Biochemist: The target is the bacterial nucleoid-associated protein H0W96_08960.

Target sequence: MPQPNMNQMMQQVQKMQKDMMAAQEQLANETVSSSAGGGMVTVTVTGDLVVKDIKIDPQAIDPEDPELLQDMVLAAVNEAIRQAQEMAANKMGGLTGGLDLGGLGGLGLGM

Starting minibinder sequence: SDEEFRRRLARLKRFIPFMLKVDLALALQLVREAREMGYTEEEIEEEVEEFLQKARDLFLELVREIMGGDEYDDEADDFKKRLRELVDKYR

Structural biologist: Every structure here, and every gain, loss or lack of change in binding, is computed rather than measured.

Biochemist: The first trial is L26F, at a binder leucine touching target Q12. Does it weaken binding?

Structural biologist: No, predicted binding looks unaffected, so the start remains the running best. The ring reaches target M9, Q12, V13 and L99, but binder D23 loses target V13, which may offset the gain.

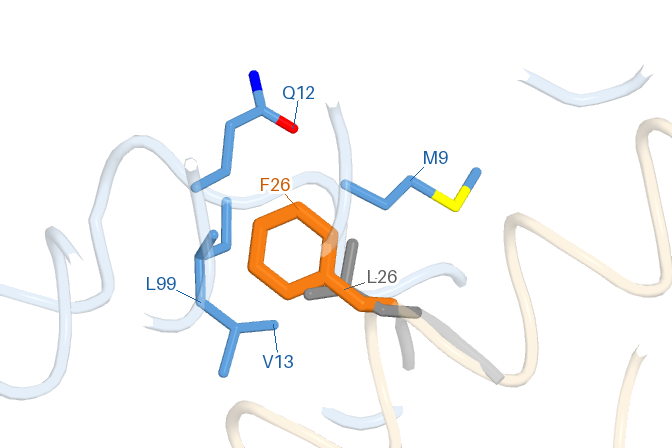
L26F near target M9, Q12, V13 and L99, with the old side chain gray, the new one orange and target residues blue. Only one of the repeated predictions is pictured each time, with dashes for its possible hydrogen bonds; some don't hold up in repeat predictions, and the text doesn't count them.

Biochemist: Next come E43G, K54R and Y90F. Binder E43 has no steady partner, K54 lies against target M6 and M10, and Y90 against target L107. Their effect?

Structural biologist: Negative, by prediction. R54 keeps both methionines and hydrogen-bonds to target N7, but F90 loses L107. Glycine may also loosen the binder's second helix, though no single substitution can be blamed.

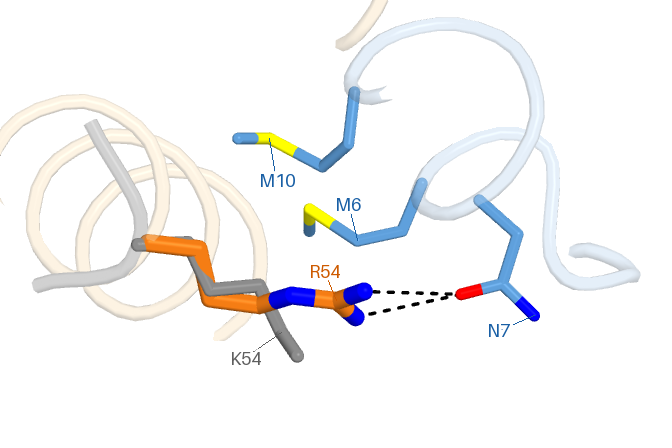
K54R near target M6, N7 and M10.

Biochemist: Binder E47 rests on target M1. Is E47I favourable or unfavourable?

Structural biologist: Neither; it looks neutral in the model and isn't kept. Isoleucine only grazes target M6, suggesting that the contact with the target's first residue matters little.

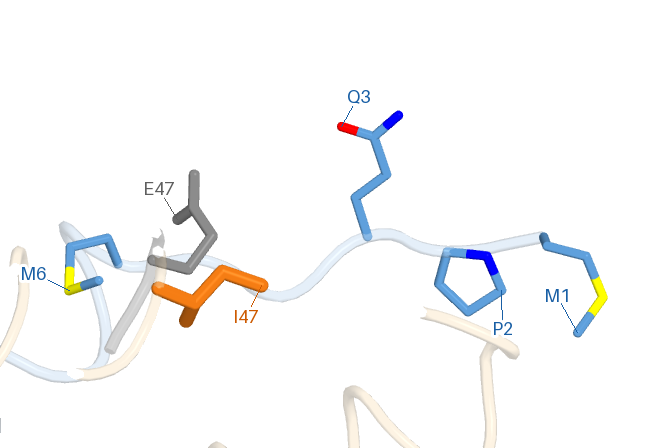
E47I near target M1, P2, Q3 and M6.

Biochemist: Binder L24 touches target L104, E43 has no steady contact, and F59 brushes target Q17. Is binding preserved, improved or reduced after L24K, E43I and F59V?

Structural biologist: Greatly reduced, the prediction says, with no reliable pose to inspect. A charge beside L104 or a smaller side chain supporting the binder's fold could be responsible, but the effects can't be separated.

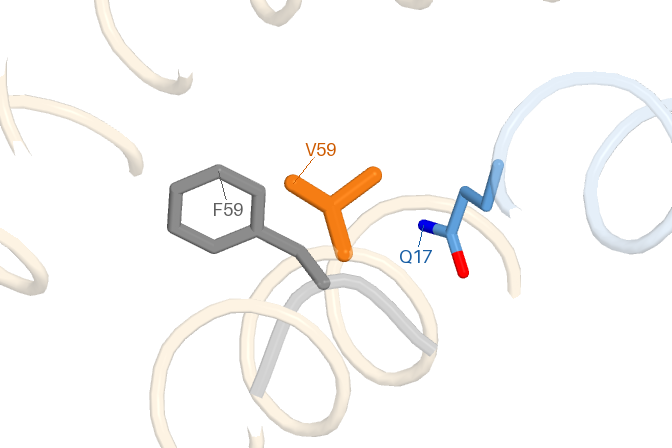
F59V near target Q17, with the variant laid onto the earlier design's pose.

Biochemist: M19, in the binder's first helix, sits against target Q17 and M20. Would M19V bind more weakly than the running best, or more strongly?

Structural biologist: More weakly, by prediction. Valine only skims those two residues. Its short, branched side chain probably lacks the reach that methionine provides.

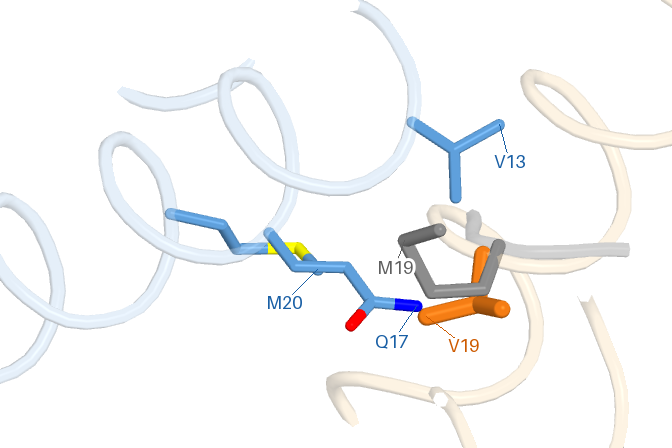
M19V near target V13, Q17 and M20.

Biochemist: Binder L30 touches target M9, while binder Y39 and E47 both meet target M1, the tyrosine hydrogen-bonding to its backbone. I'm worried L30M, Y39A and E47L might wreck binding. Should I be?

Structural biologist: No, they seem to leave predicted binding alone, and the start stays. M30 spans target P4, M6 and M9, A39 loses contact, and L47 only brushes the target. Broader hydrophobic packing may compensate for the missing tyrosine.

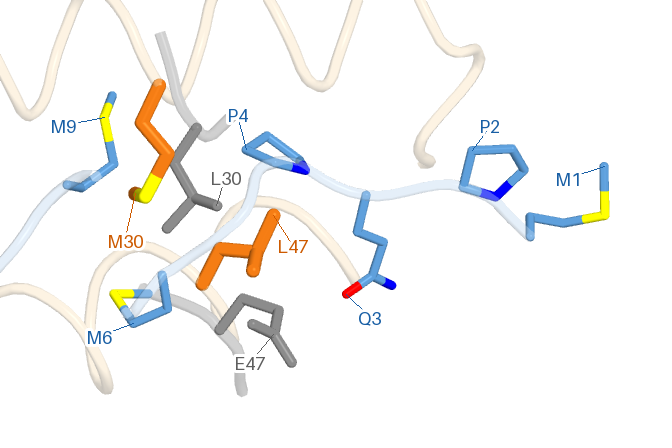
L30M and E47L near target M1, P4, M6 and M9.

Biochemist: Binder P17 just reaches target M111. Does P17S weaken binding?

Structural biologist: No, modelled binding is about the same, and it isn't kept. Serine has no steady partner, and the pose shifts, with binder F18 trading target T96 for M21 and Q24. Removing a proline often helps a helix, but no net benefit shows here.

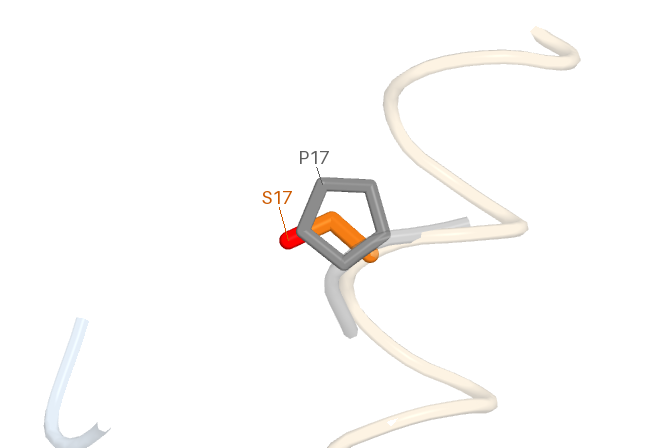
P17S, with the old binder laid onto the new pose.

Biochemist: Now K13T, D23N and L62G. Binder K13 has no steady contact, D23 touches target V13, and L62 lies against target Q17 and M21. What's the effect?

Structural biologist: Positive, by prediction, and all three enter the running best. N23 keeps V13, while G62 hardly reaches its neighbours. Elsewhere, binder E3 gains target V50, and binder R11 gains a backbone hydrogen bond with target Q24. A neutral amide may suit the greasy V13 better than a charge does, but no substitution is tested alone.

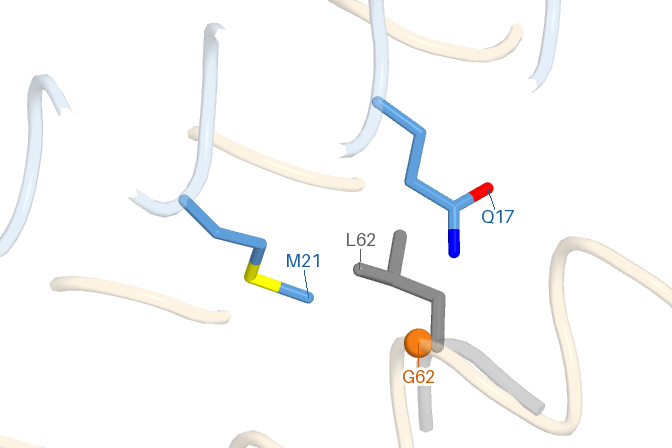
L62G near target Q17 and M21.

Biochemist: On that background, binder L20 grazes target L109. Is L20W favourable or unfavourable?

Structural biologist: Strongly unfavourable in the prediction, which yields no trustworthy pose. Tryptophan's double ring may not fit here, though so faint an original contact doesn't explain so large a drop.

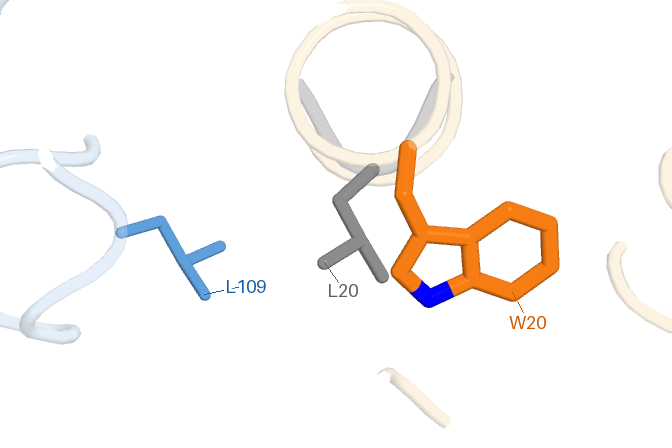
L20W near target L109.

Biochemist: L20Y replaces the same leucine beside target L109. Is binding preserved, improved or reduced?

Structural biologist: Preserved, as modelled, and leucine stays. Tyrosine also only grazes L109. The site apparently accepts a single ring, which points to tryptophan's size or shape as the trouble.

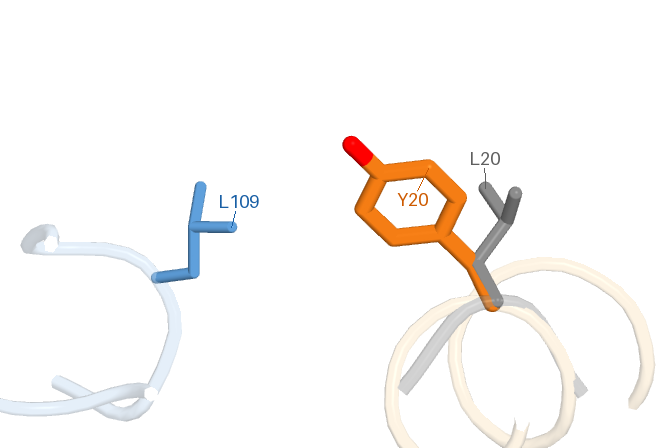
L20Y near target L109.

Biochemist: Binder R7 forms a salt bridge with target D48, V22 touches target V13, M16 and L99, and G62 skims target Q17 and M21. Would R7E, V22F and G62Y together bind more weakly or more strongly?

Structural biologist: Far more weakly, the model suggests. The pose shifts, E7 has no salt bridge, and binder R11 loses target Q24, although F22 finds target M16, M20, T96 and L99, and Y62 meets target M21. Reversing the charge near D48 is a plausible cause, as is crowding by the new rings.

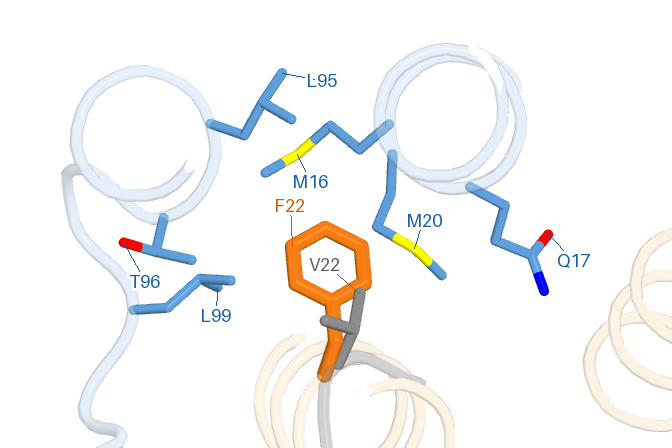
V22F near target M16, M20, T96 and L99, with the old binder laid onto the new pose.

Biochemist: Binder L28 touches target L104, M37 covers target P2, Q3 and P4, and F51 meets target M6 and M10. Should I worry about L28I, M37E and F51H?

Structural biologist: Yes, binding is predicted to worsen. I28 and E37 lose their contacts, while H51 keeps both methionines but is more polar. The loss probably reflects poorer hydrophobic packing, with each substitution's share unknown.

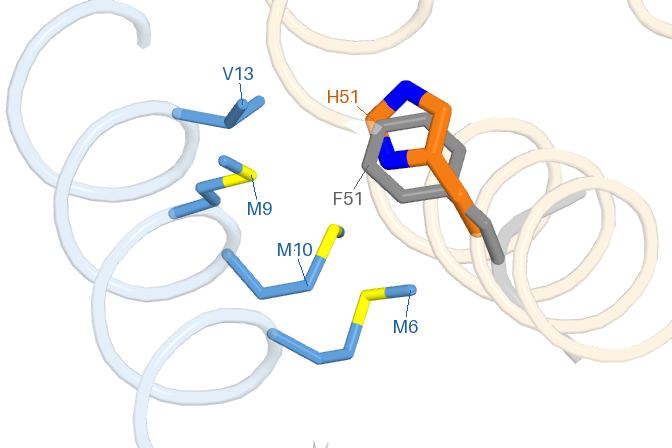
F51H near target M6, M9, M10 and V13.

Biochemist: A10, in the binder's first helix, scarcely reaches target D48. Does A10V weaken binding?

Structural biologist: No, it strengthens predicted binding and joins the running best. Valine nestles against target D48 and L49, probably filling space that alanine leaves empty. Nearby, binder R14 exchanges its salt bridge with D48 for a hydrogen bond to target Q85.

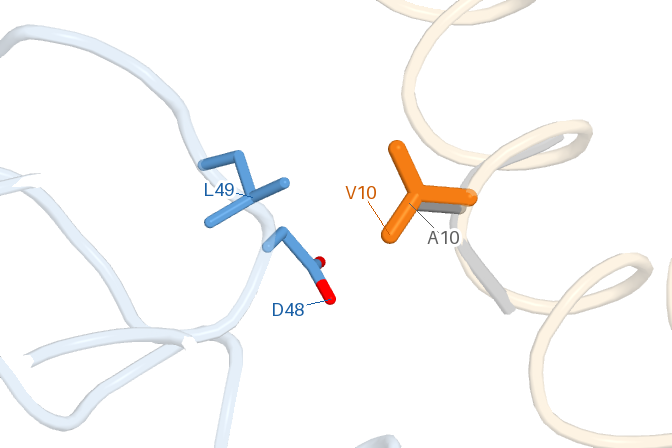
A10V near target D48 and L49.

Biochemist: Next are E3F, V10Y and L26K. Binder E3 touches target V50, V10 touches target D48 and L49, and L26 now meets target Q12, V13 and L99. In a word?

Structural biologist: Negative, as computed. F3 and Y10 keep the same partners, while K26 hydrogen-bonds to Q12 but loses L99. Binder R11 also loses its salt bridges to target E25 and D48. Tyrosine might displace that arginine, or lysine might suit its greasy surroundings poorly.

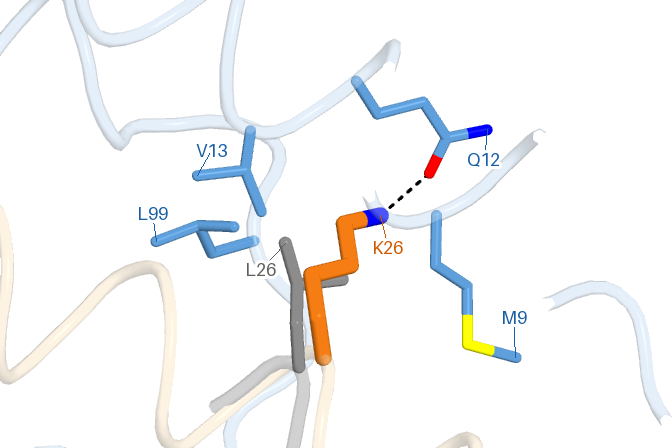
L26K near target M9, Q12, V13 and L99.

Biochemist: L58, in the binder's second helix, lies along target V13, Q14 and Q17. Is L58M favourable or unfavourable?

Structural biologist: Neither; the prediction is neutral, so leucine stays. Methionine retains V13, Q14 and a backbone hydrogen bond with Q17. A similarly sized hydrophobic side chain seems to do the same job.

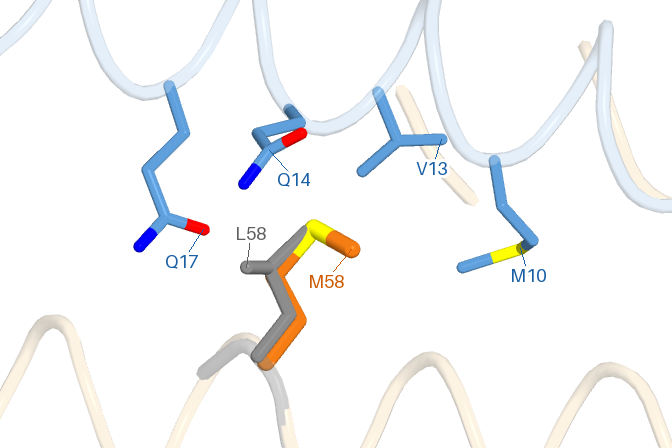
L58M near target M10, V13, Q14 and Q17.

Biochemist: Back to binder L26, against target Q12, V13 and L99. Is binding preserved, improved or reduced following L26I?

Structural biologist: Preserved in the model, leaving the running best unchanged. Isoleucine keeps those partners and adds target M9. As with phenylalanine, a different hydrophobic shape seems acceptable without being an advantage.

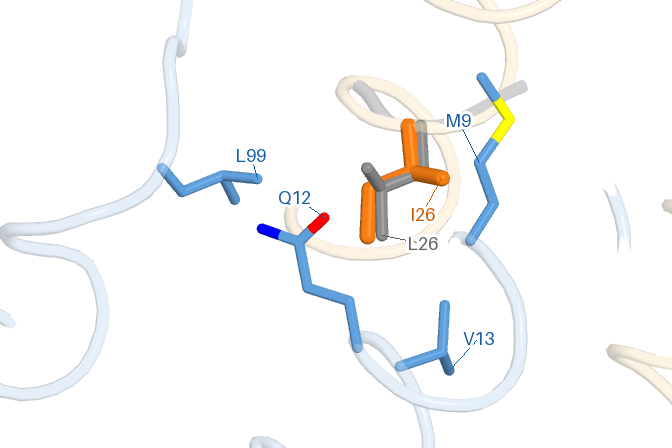
L26I near target M9, Q12, V13 and L99.

Biochemist: Binder F5 has no steady target contact, L26 sits as before, and L30 touches target P4, M6 and M9. Might F5E, L26Q and L30D wreck binding?

Structural biologist: Yes, binding is predicted to worsen greatly, and no dependable pose emerges. Polar or charged groups probably pay heavily for shedding water against this hydrophobic patch, although F5E could also disturb the binder's fold.

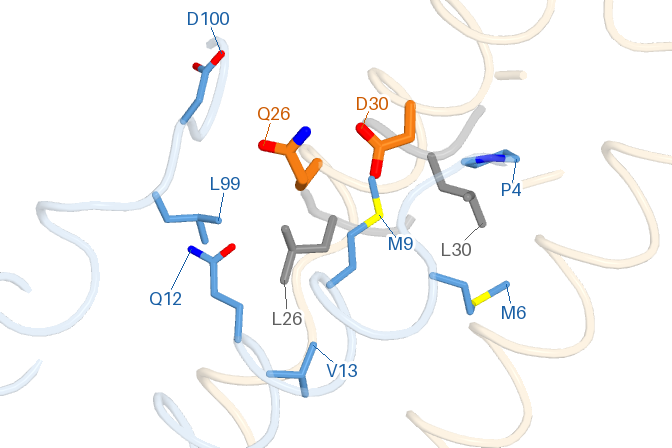
L30D and L26Q near target P4, M6, M9, Q12, V13 and L99, with the variant laid onto the earlier design's pose.

Biochemist: Binder E33 lightly brushes target P4, N5 and M9. Does E33M weaken binding?

Structural biologist: Yes, predicted binding falls sharply. Methionine settles against M9, but the pose shifts, and binder E3, R7 and V10 lose their respective contacts with target V50, D48 and L49. A local hydrophobic gain may pull the far end of the helix out of place.

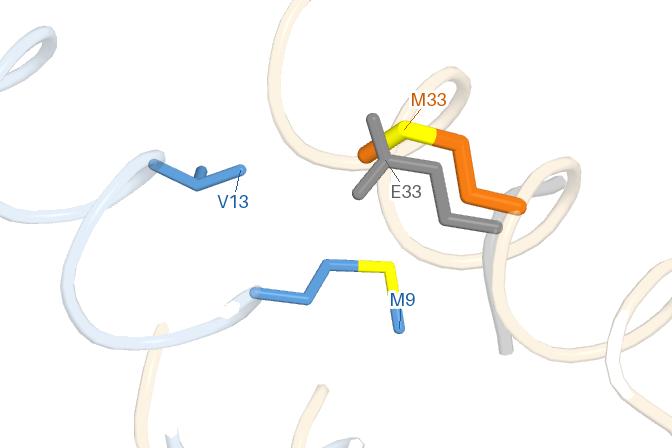
E33M near target M9 and V13, with the old binder laid onto the new pose.

Biochemist: Which design is best overall?

Structural biologist: The one carrying A10V, K13T, D23N and L62G. It ranks far above the start, with a confidently predicted interface.

Its sequence: SDEEFRRRLVRLTRFIPFMLKVNLALALQLVREAREMGYTEEEIEEEVEEFLQKARDLFLEGVREIMGGDEYDDEADDFKKRLRELVDKYR

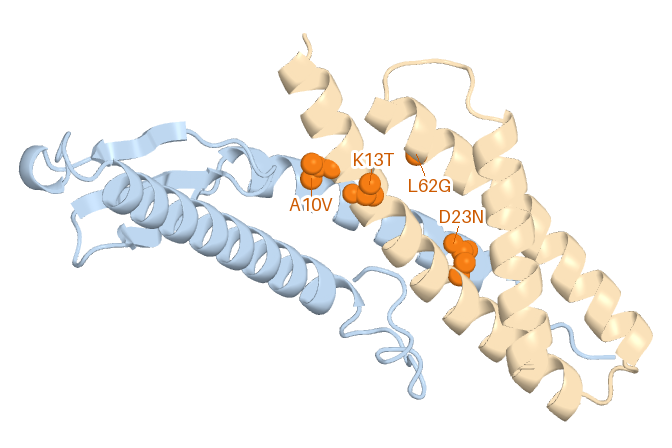
The whole final complex, with the target pale blue, the binder pale orange and side chains that differ from the start as orange spheres.

Biochemist: So what does this target want from a binder?

Structural biologist: The predictions favour a long hydrophobic face with a positively charged end. At that end, binder R7 and R11 pair with target D48, R11 also pairs with target E25, and R14 hydrogen-bonds to target G47 and Q85. Valine at binder position 10 fits against target D48 and L49, the only gain traced to a single substitution.

Further along, binder F15, F18, M19 and V22 cover the target's methionine-rich helix, with methionine preferred to valine at 19. Binder position 26 accepts leucine, isoleucine or phenylalanine, and 58 leucine or methionine. Binder L30, M37 and F51 offer nonpolar surfaces to the target's N-terminal stretch, while L24, L28 and Y90 meet leucines in its tail. Binder T13, N23 and G62 are favoured as a set.

The predictions argue against tryptophan at binder position 20 and methionine at 33. Less certainly, because those substitutions come in groups, they disfavour an acid at 7 and polar replacements along the hydrophobic face. They favour added packing only when the rest of the interface holds its place.